Researcher: The target is a conserved cytosolic protein from Lactobacillaceae, or possibly one domain of it: MNNYSYPIFPDWSKEELMDMMALYNAVESAYEDANGVNAEKVVKLYNRFREINPAKMEQKQIDRDFQNISDYSIYKTFQAATKAKTKNIRM

The starting binder is a nanobody, numbered sequentially along its chain: QVQLVESGGGLVQAGASLRLSCAASGSTLLIYLGRMGWYRQAPGKQRELVAAIDWLFGDTNYADSVKGRFTISRDRAKNMVYLQMNSLKPEDTAVYYCNFRVIIFRRIEESWGQGTQVTVSS

Modeller: All structures and binding outcomes here are computed rather than measured.

Researcher: The first trial is Tyr32Lys in the binder's CDR1. The tyrosine rests against the target's Met18 and hydrogen-bonds to its Asp19. True or false: this replacement weakens predicted binding.

Modeller: True, it becomes far weaker, and the complex can no longer be modelled reliably. Lysine might seem a good partner for Asp19, but charge apparently cannot substitute for a ring that covers Met18 while presenting a hydroxyl. The starting design remains the parent sequence.

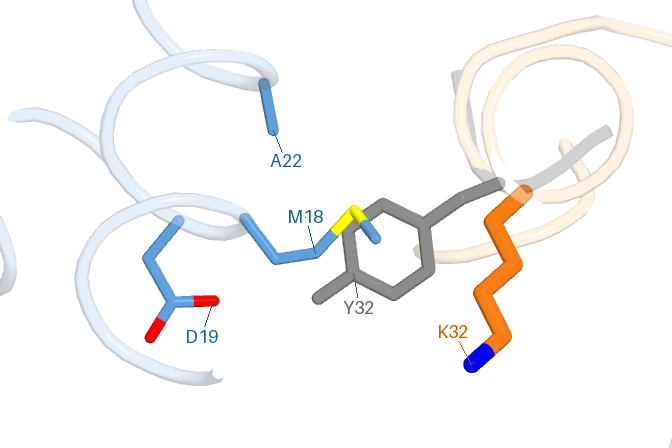
Tyr32Lys near the target's Met18, Asp19 and Ala22, with the old side chain gray, the new one orange and target residues blue. Throughout, dashed lines are the polar contacts of just the one model drawn; the discussion ignores those that don't recur across predictions.

Researcher: Next is Leu33Tyr/Phe57Gln. Leu33 lies against the target's Met21, Ala22 and Asn25, and Phe57 in CDR2 against its Asn38, Glu40, Lys41 and Lys44. Relative to the parent sequence, would this be expected to raise or lower binding?

Modeller: Lower it sharply, most likely, so the pair is dropped. No dependable binding arrangement emerges. Tyrosine may crowd the helix, or glutamine may lose the broad contact of the phenyl ring.

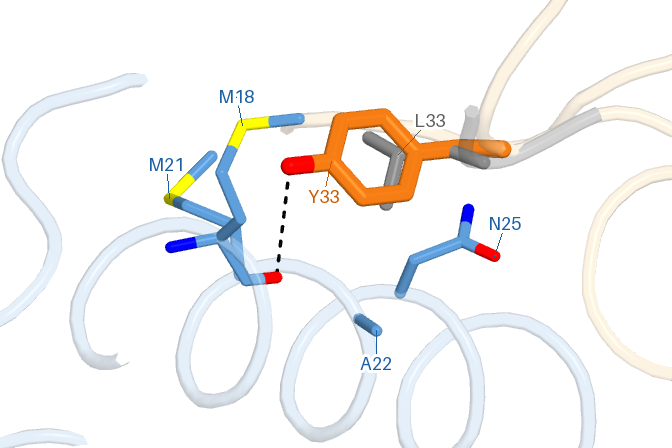
Leu33Tyr beside the target's Met18, Met21, Ala22 and Asn25.

Researcher: In Thr28Asn/Phe105Tyr, the threonine only grazes the target's Met18. Phe105 in CDR3 contacts the target's Tyr4 and Tyr6 and makes backbone hydrogen bonds to Tyr6 and Glu28. Does the pair leave binding intact?

Modeller: No, it impairs predicted binding and is not kept. Asn28 stays peripheral, while Tyr105 retains the aromatic contacts and the Glu28 bond but loses the bond to Tyr6. The added hydroxyl may shift the loop, though neither replacement is tested alone.

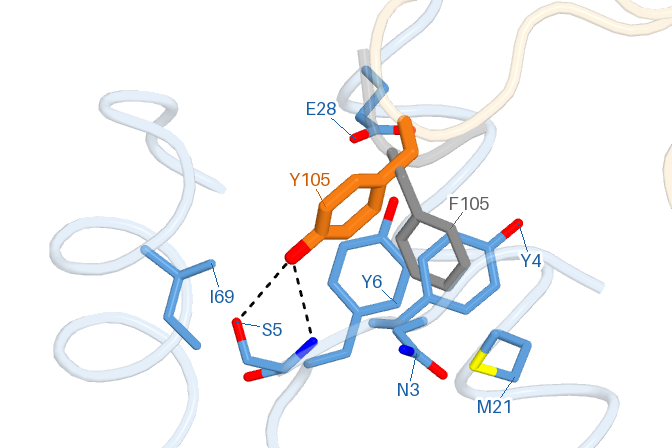
Phe105Tyr with the target's Tyr4, Ser5, Tyr6 and Glu28.

Researcher: Leu33Lys/Arg106Trp changes that same leucine and a CDR3 arginine, which leans on the target's Tyr4, hydrogen-bonds to its Ser70 backbone and forms a salt bridge with its Asp71. Does this reduce affinity?

Modeller: Yes, predicted affinity falls steeply, and the binder's placement becomes uncertain. Lysine would bring charge to a largely nonpolar patch, and tryptophan would put a bulky, neutral ring near acidic residues. Either could be responsible, and both are discarded.

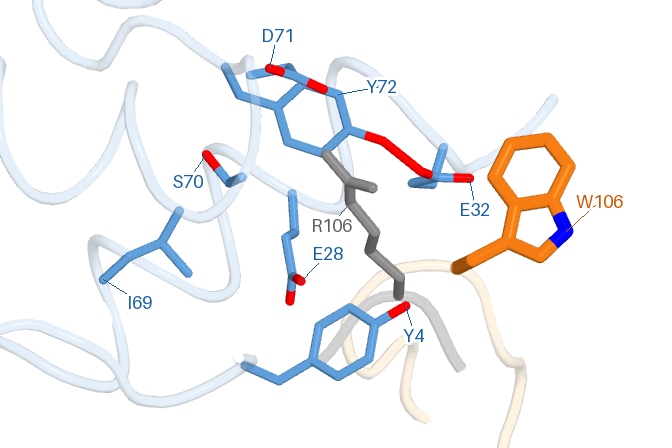
Arg106Trp, laid onto the earlier design's pose, among the target's Tyr4, Glu28, Ser70, Asp71 and Tyr72.

Researcher: I'm deciding whether to order Leu29Phe/Asp54Glu. Leu29 in CDR1 touches the target's Met18 and Met21, and Asp54 in CDR2 forms a salt bridge with its Lys41. Is it better or worse than the parent sequence?

Modeller: Much worse in the prediction, with no trustworthy complex, so the parent sequence stands. Both replacements keep the general chemistry but add size, which suggests that at least one site has little room to spare.

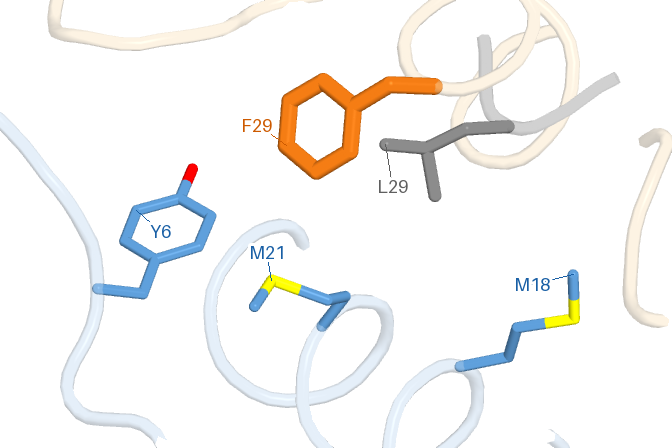
Leu29Phe near the target's Tyr6, Met18 and Met21.

Researcher: What is Leu33Val/Arg106Phe likely to do to binding? It revisits the leucine by the target's Met21 and the arginine paired with its Asp71.

Modeller: Likely diminish it greatly, and it is set aside. The modelled binder finds no convincing position. Valine may be too short to reach across the helix, and phenylalanine offers neither a positive charge nor a side-chain hydrogen bond.

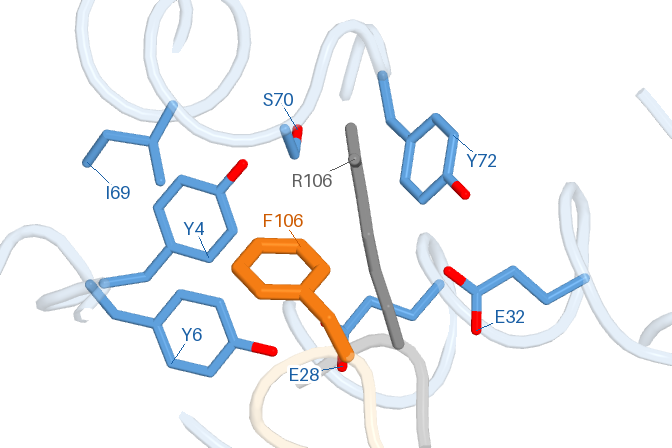
Arg106Phe among the target's Tyr4, Glu28, Glu32, Ser70 and Tyr72.

Researcher: Ile104 in CDR3 only brushes the target's Tyr6, Asn25 and Glu28. True or false: Ile104Phe makes the nanobody a weaker binder.

Modeller: False; predicted binding barely shifts. The ring reaches the target's Met21, so there seems to be room for it, but the contact brings no clear benefit. The parent sequence is unchanged.

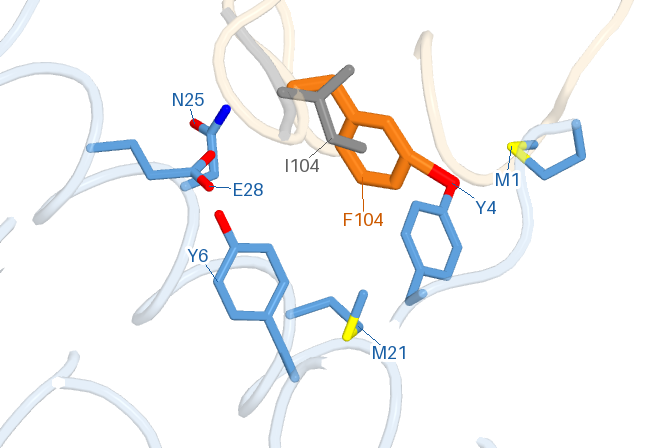
Ile104Phe with the target's Tyr6, Met21, Asn25 and Glu28.

Researcher: Leu56 in CDR2 makes only light contact with the target's Ala22 and Leu45. Would Leu56Lys be expected to raise or lower binding?

Modeller: Lower it severely, most likely, so leucine stays. The prediction no longer settles on a complex. Those neighbours are nonpolar and the target's Lys41 and Lys44 lie on the same helix as Leu45, so a positive charge may be unwelcome even where contact is slight.

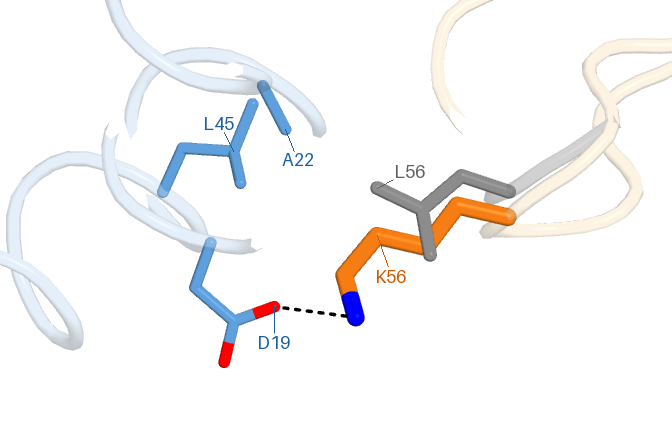
Leu56Lys near the target's Asp19, Ala22 and Leu45.

Researcher: Tyr32Met/Phe105Trp replaces the ring on the target's Met18 and Asp19 and the ring on its Tyr4 and Tyr6. Does that leave binding intact?

Modeller: No, predicted binding is badly impaired, with no reliable placement, and neither is retained. Methionine cannot reproduce the hydroxyl's bond to Asp19, and tryptophan may be too large beside the target's tyrosines. Their effects cannot be separated.

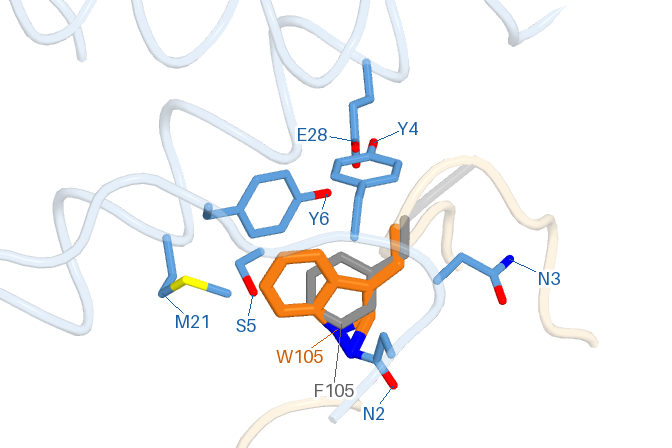
Phe105Trp beside the target's Tyr4, Ser5, Tyr6 and Glu28.

Researcher: Leu29Phe/Tyr32His alters both CDR1 residues resting on the target's Met18, one also touching Met21 and the other bonded to Asp19. Does it reduce affinity?

Modeller: Yes, computed affinity decreases, and the pair is dropped. Phe29 still touches both methionines, while His32 keeps Met18 but loses Asp19, a plausible cause. Since Phe29 can be accommodated here, Asp54Glu becomes the stronger suspect in the earlier pairing, though that is unproven.

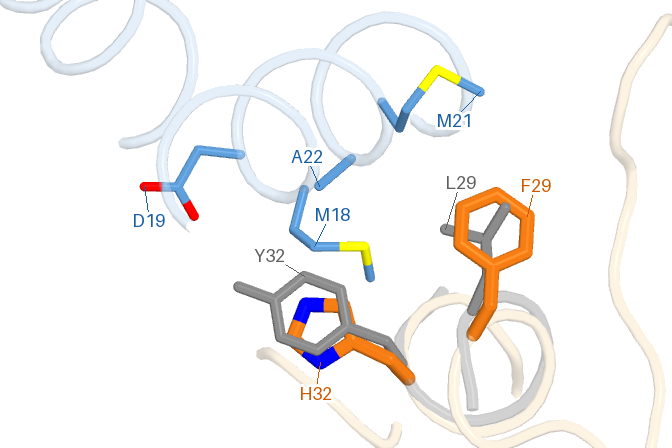
Leu29Phe/Tyr32His against the target's Met18, Asp19, Met21 and Ala22.

Researcher: I'm considering ordering Ile104Phe/Arg106Lys. The isoleucine is at the fringe of the contact, and the arginine engages the target's Tyr4, Ser70 and Asp71. Better or worse than the parent sequence?

Modeller: Better; predicted binding improves, and this becomes the parent sequence. Lys106 gives up Tyr4 and the Asp71 salt bridge but keeps the bond to the Ser70 backbone, nestles against Ser70 and Tyr72, and gains a backbone hydrogen bond to Glu28. Phe104 only skims Asn25 and Glu28.

Because Ile104Phe alone is neutral, lysine probably drives the gain, perhaps with the ring's help. A slimmer positive side chain may fit this site more snugly.

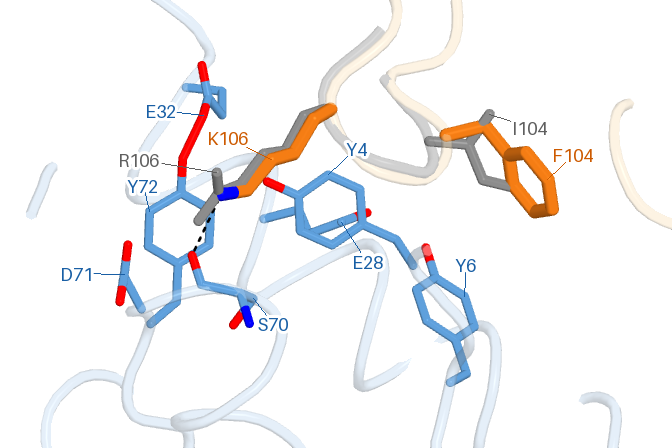
Ile104Phe/Arg106Lys with the target's Tyr4, Glu28, Ser70, Asp71 and Tyr72.

Researcher: What is Leu33Met likely to do, given the leucine's contacts with the target's Met21, Ala22 and Asn25?

Modeller: Likely enhance binding, and it joins the parent sequence. Met33 touches the same residues, and the binder's Tyr32 now also reaches Ala22. A flexible, unbranched, nonpolar chain may mould to the helix better. That would fit the poor predictions with bulky tyrosine, charged lysine and short valine, although each came with another replacement.

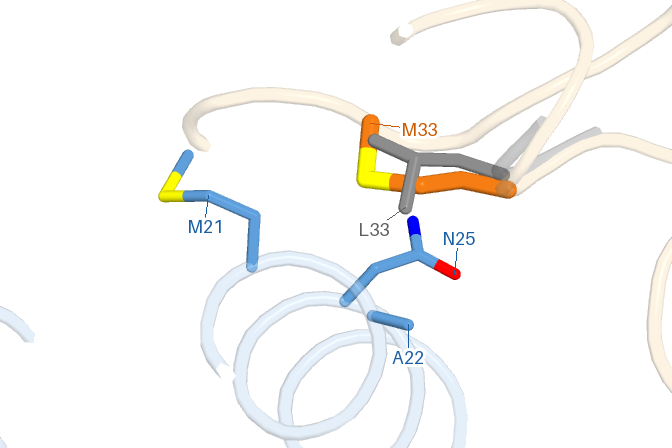
Leu33Met against the target's Met21, Ala22 and Asn25.

Researcher: Now Leu56Gly/Phe105Ile. Leu56 lightly touches the target's Ala22 and Leu45, while Phe105 contacts its Tyr4 and Tyr6 and makes a backbone bond to Glu28. True or false: binding weakens.

Modeller: True, it is predicted to become far weaker, so neither carries forward. Gly56 has no consistent contact, and Ile105 keeps Tyr4 and Glu28 but loses Tyr6. A new salt bridge from the binder's Arg101 to the target's Asp33 does not compensate. Reduced nonpolar contact at either position could explain the drop.

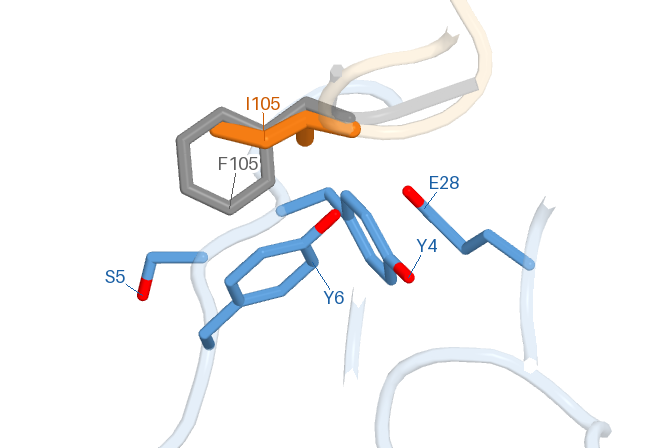
Phe105Ile beside the target's Tyr4, Ser5, Tyr6 and Glu28.

Researcher: In Tyr32Trp/Phe57Glu, the tyrosine touches the target's Met18 and Ala22 and bonds to Asp19, and the phenylalanine spans its Asn38, Glu40, Lys41 and Lys44. Would this be expected to raise or lower binding?

Modeller: Lower it, most likely, and the parent sequence stands. Trp32 touches Met18 and bonds to its backbone but loses Asp19 and Ala22. Glu57 keeps Lys41 and forms a salt bridge with Lys44, yet sits close to the like-charged Glu40. This patch of mixed charges may prefer a neutral ring, though either replacement could account for the loss.

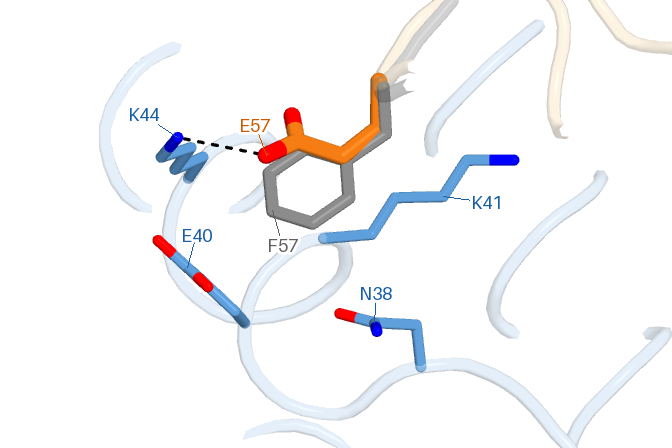
Phe57Glu among the target's Asn38, Glu40, Lys41 and Lys44.

Researcher: Trp55Leu/Glu109Tyr changes a CDR2 residue and a CDR3 residue, neither in regular contact with the target. Does it leave binding intact?

Modeller: Yes, and it improves predicted binding, so both enter the parent sequence. Neither new residue touches the target consistently, so contacts do not explain the gain. An effect on loop shape or overall charge is only a guess.

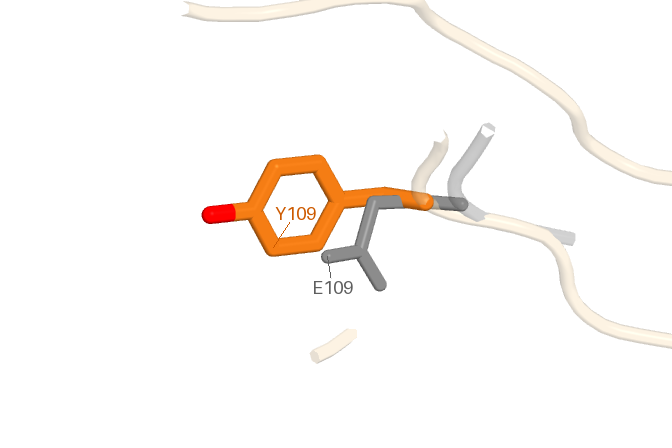
Glu109Tyr, with no target residue close enough to be drawn.

Researcher: Consider Ile103Asn/Phe105Ile. Ile103 in CDR3 lies on the target's Glu28 and Glu32, with a backbone bond to Asn25. Phe105 now rests on its Ser5 and Tyr6, with backbone bonds to Tyr6 and Glu28. Does the pair reduce affinity?

Modeller: Yes, predicted affinity drops a long way, and the pair is not kept. The backbone bonds all survive, and Ile105 touches Tyr4 and Tyr6, but Asn103 no longer lies against the glutamates. Backbone bonds alone appear insufficient, with the loss of Ile103's nonpolar bulk or of the ring at 105 possibly to blame.

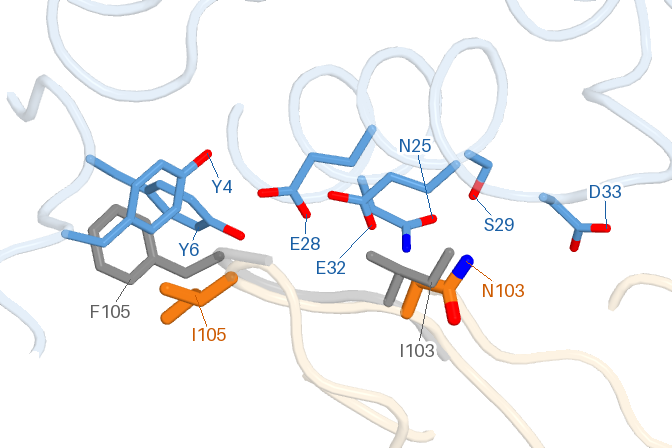
Ile103Asn/Phe105Ile with the target's Tyr4, Tyr6, Asn25, Glu28 and Glu32.

Researcher: Which design comes out best overall?

Modeller: The one carrying Leu33Met/Trp55Leu/Ile104Phe/Arg106Lys/Glu109Tyr, which has a confidently modelled interface and is predicted to bind far better than the start: QVQLVESGGGLVQAGASLRLSCAASGSTLLIYMGRMGWYRQAPGKQRELVAAIDLLFGDTNYADSVKGRFTISRDRAKNMVYLQMNSLKPEDTAVYYCNFRVIFFKRIYESWGQGTQVTVSS

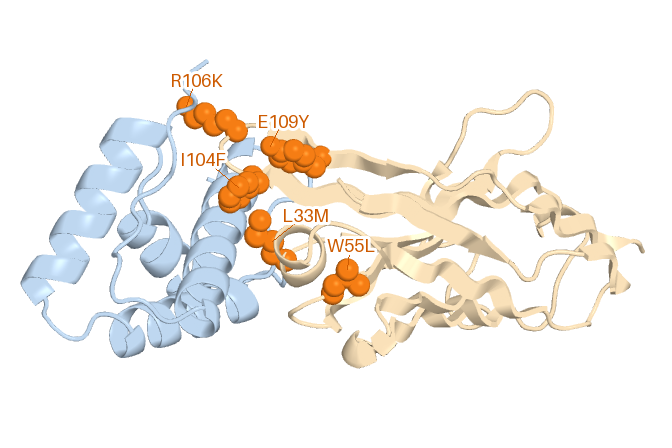
The whole final complex, with the target pale blue, the binder pale orange and side chains that differ from the start as orange spheres.

Researcher: What does this target want from a binder?

Modeller: The predictions favor nonpolar CDR1 side chains along the target's Met18, Met21 and Ala22: leucine at 29, flexible methionine at 33, and tyrosine at 32, whose hydroxyl can also reach Asp19. In CDR2 they favor leucine at 56, Asp54 paired with the target's Lys41, and Phe57 across its mixed charges, with Thr60 making a backbone bond to the target's Lys87.

In CDR3 they favor Ile103 against the target's Glu28 and Glu32, Phe105 against its Tyr6, and slender, positive Lys106 by its Ser70 and Tyr72, supported by backbone hydrogen bonds. Position 104 accepts isoleucine or phenylalanine, and Leu55 with Tyr109 is favored for unclear reasons.

The clearest thing to avoid is lysine at 32 or 56. Paired replacements also argue, less directly, against aromatics at 106, polar residues at 57 or 103, and replacing Phe105. A new salt bridge is not expected to guarantee improvement, as close fit appears to matter more here.